# Mutating a minibinder against a Burkholderiaceae signal peptidase

The target is a signal peptidase from Burkholderiaceae, possibly a single domain of it. All structures and outcomes here are computed predictions, not experimental measurements.

Target sequence: MKKACVLGAFAAVVLTQAGCATQVKSLPLAATGGQSRGDVRVYFGNQDHPAVKSHVGEVSYSVRIARKVASPEDACHQALAEAVRKLRDAARERNANAVVDVSTRFHSNETSSSTDFTCGVSPSAAALAVRGQLVVLEGN

Starting design: MAELIERFLDEVEGLSADEKFWAAWDFDDEYHGQFSARTIDAFVNAFLPENSDDDIVVRFEPNSSPEEEAEAEAAYREALRRLRARQ

Backbone model:
Amino acid sequence: MKKACVLGAFAAVVLTQAGCATQVKSLPLAATGGQSRGDVRVYFGNQDHPAVKSHVGEVSYSVRIARKVASPEDACHQALAEAVRKLRDAARERNANAVVDVSTRFHSNETSSSTDFTCGVSPSAAALAVRGQLVVLEGN
Amino acid sequence: MAELIERFLDEVEGLSADEKFWAAWDFDDEYHGQFSARTIDAFVNAFLPENSDDDIVVRFEPNSSPEEEAEAEAAYREALRRLRARQ
């Protein structure tokens, strides 16, 4: 079964999962309110948003940031920032004005949280996947 | 490097784009002590799918030395060559 260290499951012949360097982190969503002031609003988990007028579609992106000198937390924040940028770009391209119900995932560990995001780190990289719903929110 | 590339290609055959992304992570996790992060990034970039419904973004640290860049470029070329030979 998949755990934070899943190398053995991939190889199928490894009898031990010991020795993998992956750490799965749950990090607070920073004060991203300023970043969410763009033309596309991004709402994580059950964060409050206006009523949905129409659904455009679901999108997901996987982001890997190679890290040579960046701290684990810095690399994770870079990965989230890039993922959010992709979500906003997708919304613009498809004429949505928001992305709602955003969740983050590392492998099979998905987090749908209004306050935290999930990221995996190793000595060489950080990664996360993001999923969100492209919508047109009502202008009330 | 050659044996590593061939093993990776064998293990990801038939997997979805998402499964390949995480297989690349697991592969990196196993071998990170043998190569620089820049070289692993180049290796991973050679194999991640470019045309899927799930977009994949891979970035690298900007502060690579010329030697690290040369090593990474060689790894990328070798990986692409072997991938192409299988197709």
């Amino acid at each position: 079964m998949k755990k934070a260290c899943v190398l053995g499951a991939f190889a199928a012949v490894v009898l031990t999962q010991a020795g993998c360097a992956t750490q799965v982190k749950s990090l607070p969503l920073a004060a991203t309110g300023g970043q969410s002031r763009g033309d596309v609003r991004v709402y994580f988990g059950n964060q409050d948003h206006p009523a949905v007028k129409s659904h455009v579609g679901e999108v997901s992106y996987s982001v890997r940031i190679a890290r040579k000198v960046a701290s684990p937390e810095d690399a994770c924040h870079q990965a989230l920032a890039e993922a959010v940028r992709k979500l906003r770009d997708a919304a613009r391209e498809r004429n949505a004005n928001a992305v709602v119900d955003v969740s983050t995932r590392f492998h099979s560990n998905e987090t749908s949280s209004s306050t935290d995001f999930t990221c995996g780190v190793s000595p060489s990289a950080a990664a996360l996947a993001v999923r969100g719903q492209l919508v047109v929110l009502e202008g009330n | 490097m050659a044996e590593l590339i061939e093993r990776f290609l064998d293990e990801v055959e038939g997997l979805s784009a998402d499964e390949k992304f995480w297989a690349a992570w697991d592969f990196d996790d196993e071998y990170h002590g043998q190569f620089s992060a820049r070289t692993i990034d180049a290796f991973v970039n050679a194999f991640l799918p470019e045309n899927s419904d799930d977009d994949i973004v891979v970035r690298f640290e900007p502060n690579s030395s010329p030697e690290e860049e040369a090593e990474a470029e060689a790894a990328y070329r070798e990986a692409l060559r072997r991938l192409r030979a299988r197709q």

The 87-residue binder makes contact in two main ways. Its second helix lays Phe21, Trp22 and Trp25 against the target's sheet, flanked by aspartates that meet target Arg64, Arg105 and His107. Its strand, carrying Val57 and Arg59, pairs backbone to backbone with the target strand from Ser62 to Ala66.

Each round mutates the parent, the best design so far.

## Round 1: Phe21→Leu, Ala37→Ile

Given these mutations, the model expects greatly diminished binding. In the parent, Phe21 rests on target Ser62, Val63, Arg64 and Ala127, and Ala37 lies against target Ser124. The variant has no reliable pose. Leucine may cover the sheet less well than a flat ring, or isoleucine may crowd alanine's space.

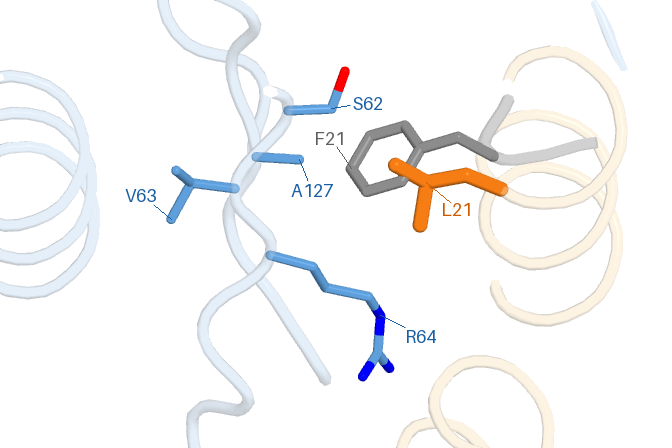
Phe21→Leu, overlaid on the parent's pose, with the old side chain gray, the new one orange, and target Ser62, Val63, Arg64 and Ala127 blue. Here and below, any dashes link polar atoms that lie close in one sampled model; the text counts only contacts that most of the models share.

## Round 2: Glu11→Ile, Trp22→Ile, Val57→Tyr, Glu61→Phe

Swapped into the parent, this set severely impairs predicted binding. The model cannot place the variant with confidence. Parent Trp22 covers target Phe106, His107, Ala127 and Leu128, while Val57 fits against target Val63, Glu82 and Lys86. Shrinking the first or enlarging the second could spoil the fit. Glu11 only grazes the target and Glu61 lies along target Ala66 to Lys68, but neither can be ruled out.

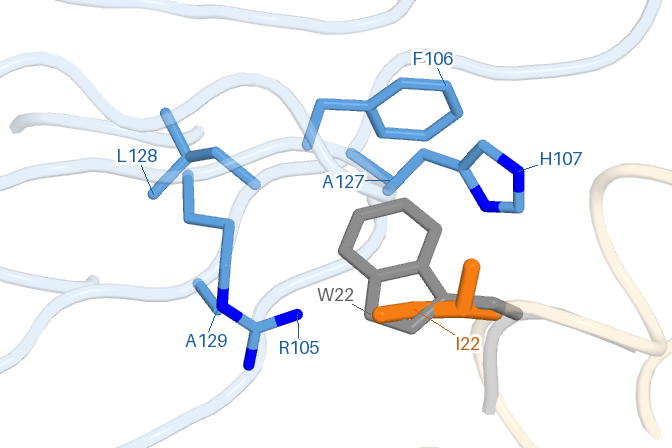
Trp22→Ile beside target Arg105, Phe106, His107 and Leu128.

## Round 3: Asp26→Ser, Val58→Gln

Versus the parent, this variant is probably the weaker binder. Asp26 hydrogen-bonds to target His107, whereas the shorter, uncharged serine holds no steady contact. Binder Trp22 also loses target Ala127 and Leu128, although Asp54 gains a salt bridge to target Lys86. Position 58 is marginal with either residue, so the lost hydrogen bond is the likelier cause.

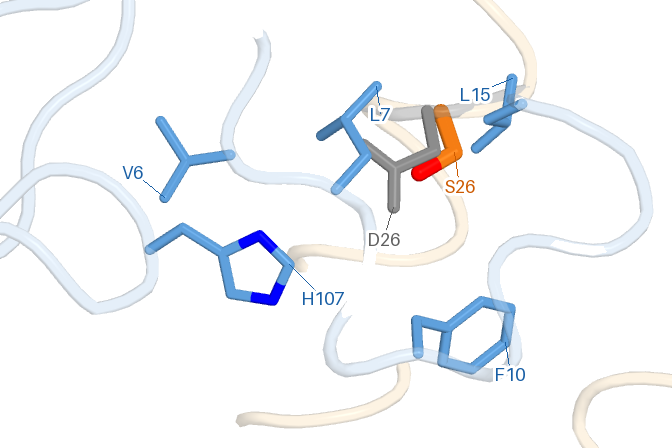
Asp26→Ser with target His107, Leu7 and Phe10.

## Round 4: Ile40→Val, Glu61→Lys

When these mutations enter the parent, predicted binding is weakened. Ile40 brushes target Arg64 and Glu61 lies against target Ala66, Arg67 and Lys68; neither replacement keeps a steady contact. The pose shifts, and binder Val57 loses its backbone bond to target Ser62 and its packing on Val63. Disturbed strand pairing may explain the decline, though which mutation causes it is unresolved.

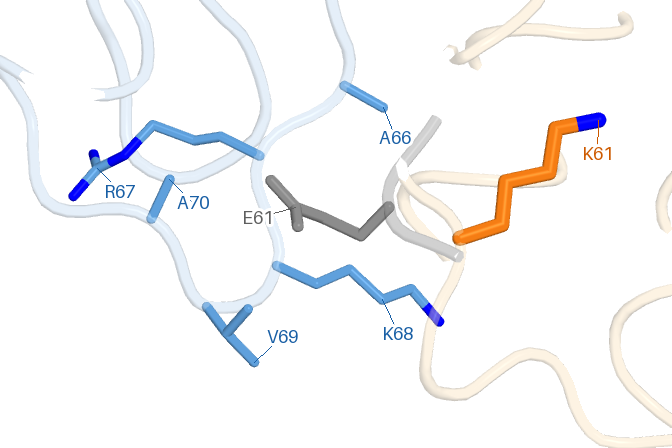
Glu61→Lys beside target Ala66, Arg67 and Lys68.

## Round 5: Trp22→His, Trp25→Leu, Asp41→Tyr, Phe60→Val

This variant is predicted to be a much weaker binder than the parent. No dependable pose emerges. Both tryptophans give way to smaller side chains, and tyrosine cannot reproduce the salt bridge from Asp41 to target Arg64. Phe60 only skims target Ala66. With so much changed, no single loss can be blamed.

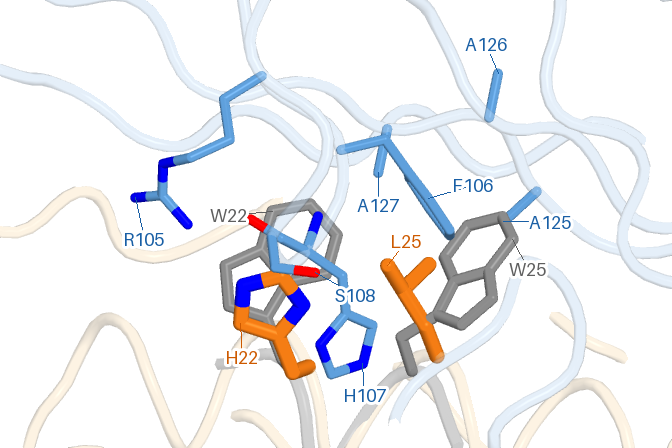
Trp25→Leu and Trp22→His, overlaid on the parent's pose, near target Phe106, His107 and Ala127.

## Round 6: Phe21→Ile, Val44→Gln

Taken together, these mutations appear to disfavor binding strongly in the model. The variant finds no convincing pose. Parent Val44 makes only glancing contact with target Arg64, whereas Phe21 lies across target Ser62 to Arg64. As with leucine, an aliphatic replacement accompanies a large loss, suggesting that the ring matters, although neither substitution is tested alone.

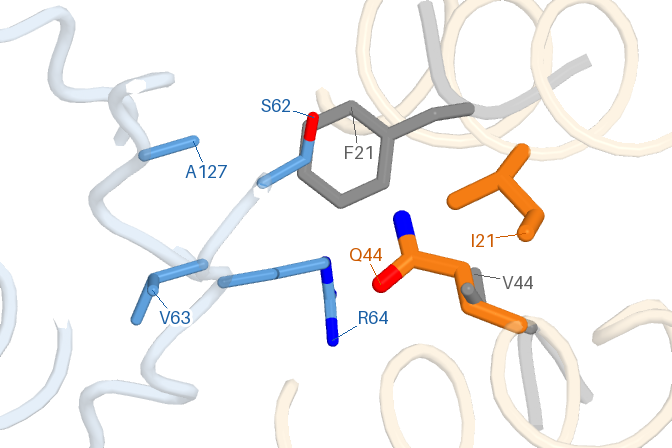
Phe21→Ile and Val44→Gln, overlaid on the parent's pose, with target Ser62, Val63, Arg64 and Ala127.

## Round 7: Trp22→Gln, His32→Ile

Given this pair, the model expects sharply diminished binding. The pose becomes uncertain. Parent His32 rests on target Pro123, and Trp22 spreads over the patch around target Phe106. Isoleucine, histidine and glutamine at position 22 all appear in heavy losses, so that patch probably needs the broad indole ring, though other mutations accompany each.

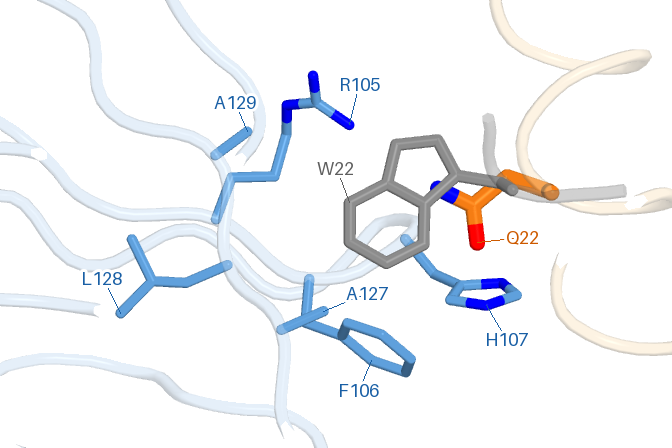
Trp22→Gln beside target Phe106, His107, Ala127 and Leu128.

## Round 8: Trp25→Gln

Swapped into the parent, Trp25→Gln barely alters predicted binding. Tryptophan hydrogen-bonds to target Thr22 and packs on Phe106 and much of the target's Gly120 to Ala127 stretch. Glutamine keeps only the Ala127 packing but adds a hydrogen bond to target Arg64, which may compensate. A large footprint need not make a residue essential. The parent stays.

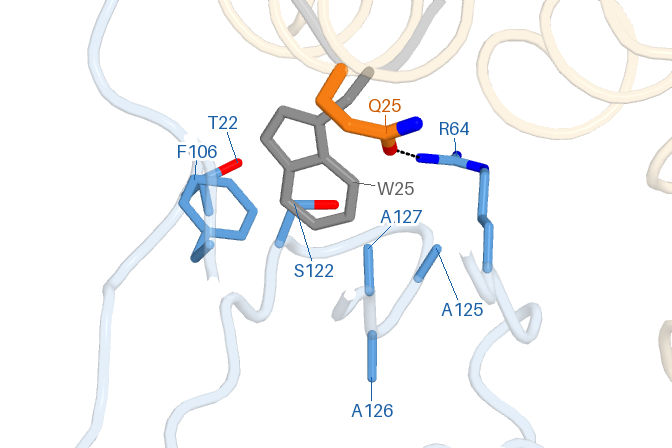
Trp25→Gln among target Thr22, Arg64, Phe106 and Ala127.

## Round 9: Trp25→Phe

Versus the parent, the Trp25→Phe variant is probably an equally good binder. Phenylalanine retains most of the packing but loses target Thr22, having no ring nitrogen for hydrogen bonding. Binder Asp28 gains a hydrogen bond to target Ser122. The Thr22 bond seems dispensable, and the starting design remains the parent.

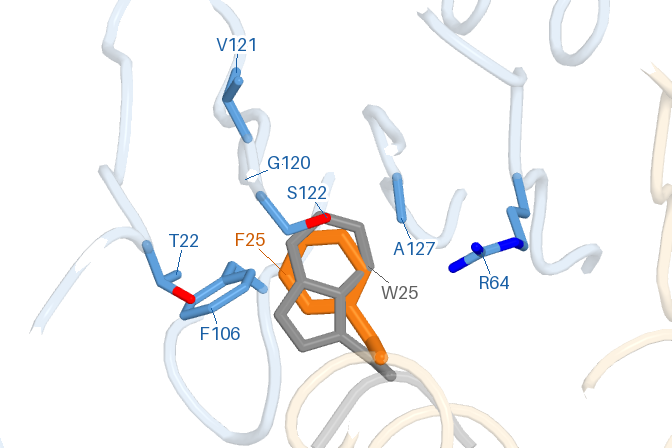
Trp25→Phe among target Thr22, Phe106, Ser122 and Ala127.

## Round 10: Asp55→Asn, Arg59→Val

When these mutations enter the parent, predicted binding is improved. Arg59 forms a salt bridge with target Glu82 but also sits near the like-charged target Arg85. Valine sheds both interactions while keeping the backbone bonds and the packing on target Ile65 and Glu82. Asn55 keeps its backbone bond to target Ser62 but leaves Tyr61.

Relief of repulsion and valine's preference for strands are plausible reasons, though Asn55 may contribute. Both mutations carry forward.

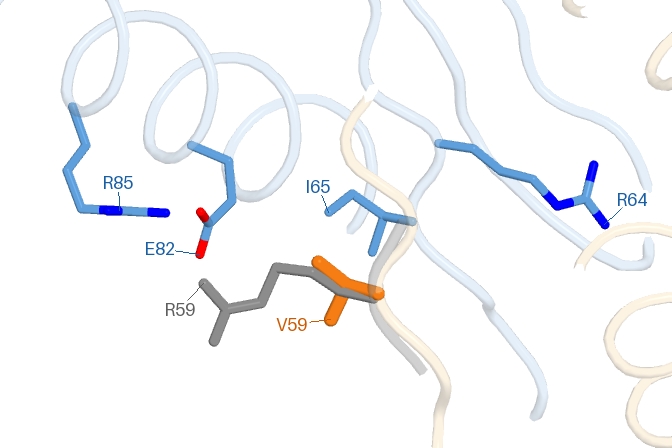
Arg59→Val with target Arg64, Ile65, Glu82 and Arg85.

## Round 11: Pro49→Ile

The Pro49→Ile variant is predicted to be a stronger binder than the parent. Neither residue, in the binder's third helix, steadily touches the target. Elsewhere, binder Glu61 gains a hydrogen bond to the backbone of target Val69, and His32 loses target Ala21. These contacts do not clearly explain the gain; removing proline may steady the helix. Ile49 is kept.

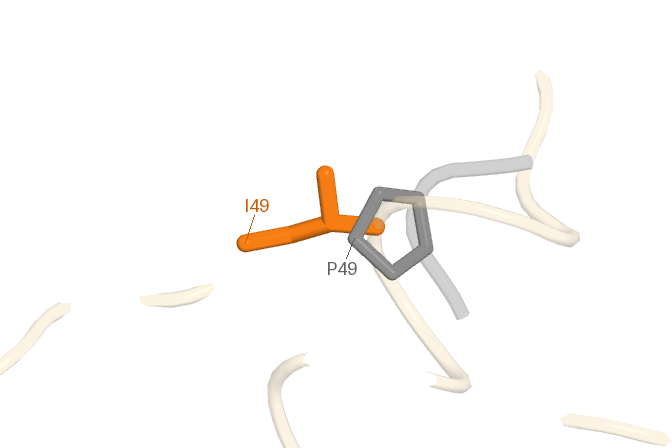
Pro49→Ile, with no target residue close enough to be drawn.

## Round 12: Asp26→Ser, Val59→Lys, Glu61→Gly, Glu68→Thr

Taken together, these mutations appear to disfavor binding in the model. Ser26 again loses target His107, and Lys59 returns positive charge near target Arg85. Gly61 trades contacts with target Arg67 to Val69 for a backbone bond to Ala66, while Thr68 gives up the salt bridge to target Lys68. Several of these changes could share the cost.

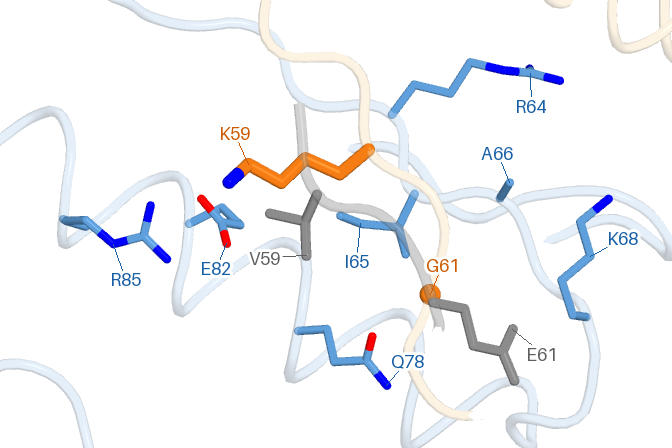
Val59→Lys and Glu61→Gly near target Ala66, Lys68, Glu82 and Arg85.

## Round 13: Trp25→Gln, Val59→Arg

Given this pair, the model expects greatly diminished binding. Gln25 bonds to target Arg64 but retains none of tryptophan's packing. Arg59 recovers its salt bridge to target Glu82, along with its proximity to Arg85. Because Gln25 alone is neutral in round 8, suspicion falls on arginine. That earlier variant also contains Arg59, however, so the size of this loss may depend on context.

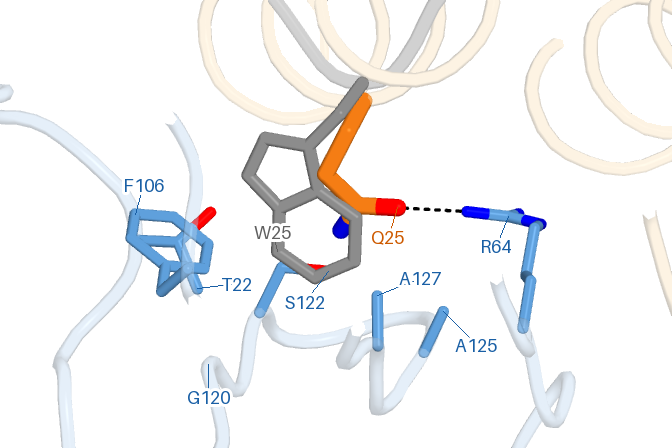
Trp25→Gln with target Thr22, Arg64, Phe106 and Ala127.

## Round 14: Glu61→Lys

Swapped into the parent, Glu61→Lys leaves predicted binding essentially unchanged. Lysine gives up glutamate's contacts with target Arg67, Lys68 and Val69 and settles against Ala66. Binder Asn45 also loses a hydrogen bond to target Arg64. Charge at position 61 seems to matter little here, which hints that Ile40→Val, or the different parent, accounts for round 4. The mutation is not kept.

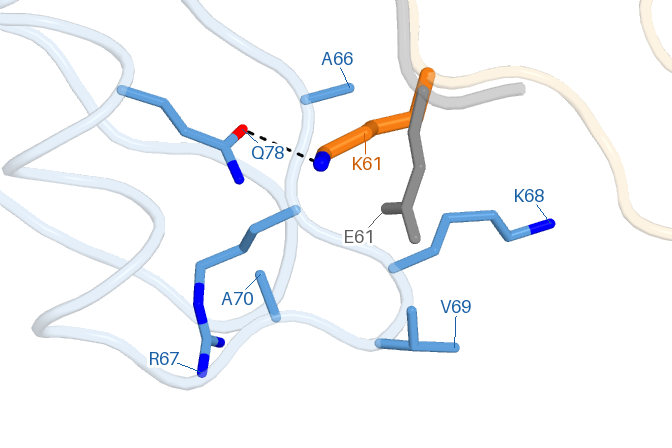
Glu61→Lys along target Ala66, Arg67, Lys68 and Val69.

## Round 15: Trp25→Gln, Asp54→Asn, Phe60→Pro, Glu61→Asp

Versus the parent, this variant is probably the stronger binder. Gln25 exchanges tryptophan's broad packing for a hydrogen bond to target Arg64, keeping contact with Ala127. Binder Trp22 gains target Arg105 and Ala129, though it and Phe21 lose Ala127. Binder Asp28 moves its hydrogen bond from target Ser124 to Ser122.

Asn54 and Pro60 barely reach the target, like their predecessors, and Asp61 withdraws to a light contact with target Ala66. The helix may seat better, or proline may stiffen the loop, but no mutation can be credited individually. All four carry forward.

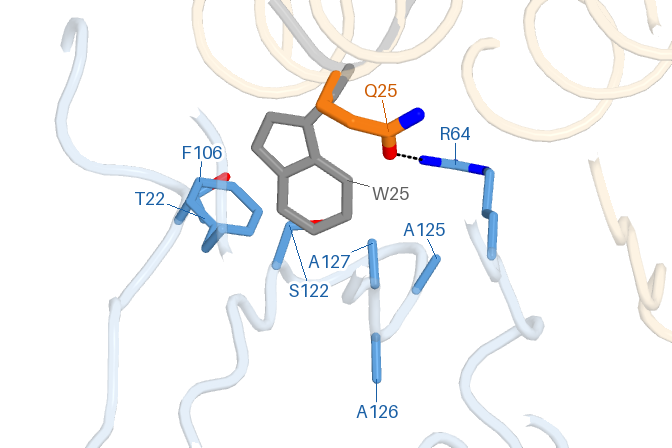
Trp25→Gln near target Arg64, Phe106, Ser122 and Ala127.

## Round 16: Asp29→Tyr, Asp61→Phe

When these mutations enter the parent, predicted binding is weakened. Asp29 hydrogen-bonds to target Thr22 and the backbone of Ala21 and Thr22. Tyrosine replaces those bonds with packing on target Cys20, Ala21 and Pro123, while Phe61 spreads over target Ala66 to Lys68 and Ser124. Binder Asp26 also loses its bond to target His107. The added packing apparently fails to repay the lost polar contacts, and the parent stays.

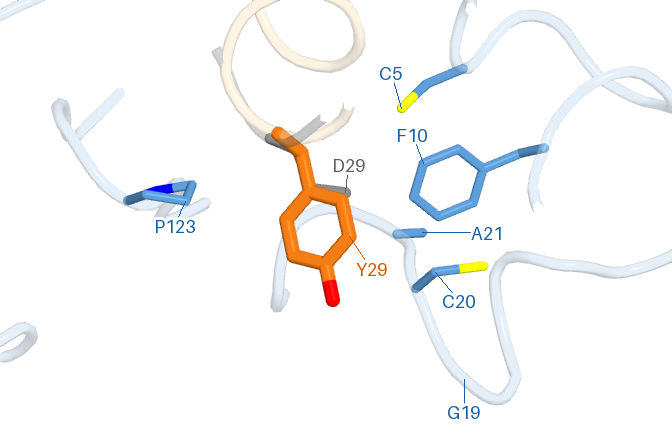
Asp29→Tyr, with the parent overlaid on the new pose, near target Cys20, Ala21 and Pro123.

## The resulting design

The best design comes from round 15 and carries Trp25→Gln, Pro49→Ile, Asp54→Asn, Asp55→Asn, Arg59→Val, Phe60→Pro and Glu61→Asp. It is predicted to bind far better than the starting design, with a confidently modelled interface.

Final sequence: MAELIERFLDEVEGLSADEKFWAAQDFDDEYHGQFSARTIDAFVNAFLIENSDNNIVVVPDPNSSPEEEAEAEAAYREALRRLRARQ

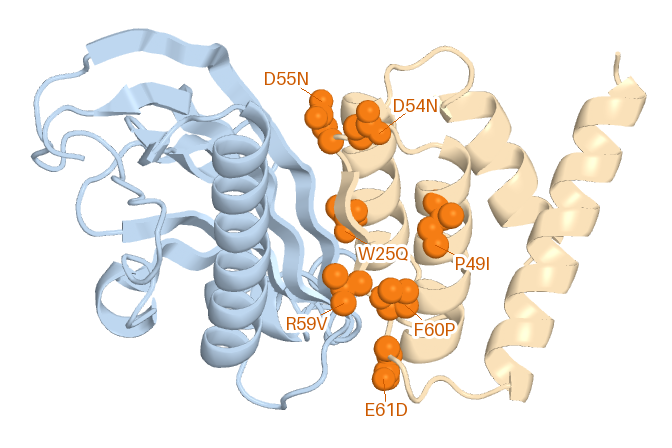
The whole final complex, with the target pale blue, the binder pale orange, and side chains that differ from the start as orange spheres.

## What this target wants

The predictions favor a binder strand paired with target Ser62 to Ala66, with compact valines at binder positions 57 and 59. They argue against lysine or arginine at 59, near target Arg85, even when a salt bridge to Glu82 is available.

On the helix, they favor Phe21 over target Ser62 to Arg64 and Trp22 over the patch around target Phe106. Every variant replacing either fares far worse in the model, though always with other mutations present. Binder position 25 is more forgiving, accepting an aromatic ring or a glutamine that reaches target Arg64.

Around this core, the best design uses acidic side chains: Asp18 for target Arg105, Asp26 for His107, Asp28 and Asp41 for Arg64, and Asp29 for the Ala21 to Thr22 loop. Variants that remove those at 26, 29 or 41 all lose predicted strength, again in combination, so trading them for serine or aromatic bulk looks unpromising. Binder position 61 needs no particular charge, and away from the interface the predictions favor isoleucine over proline at 49.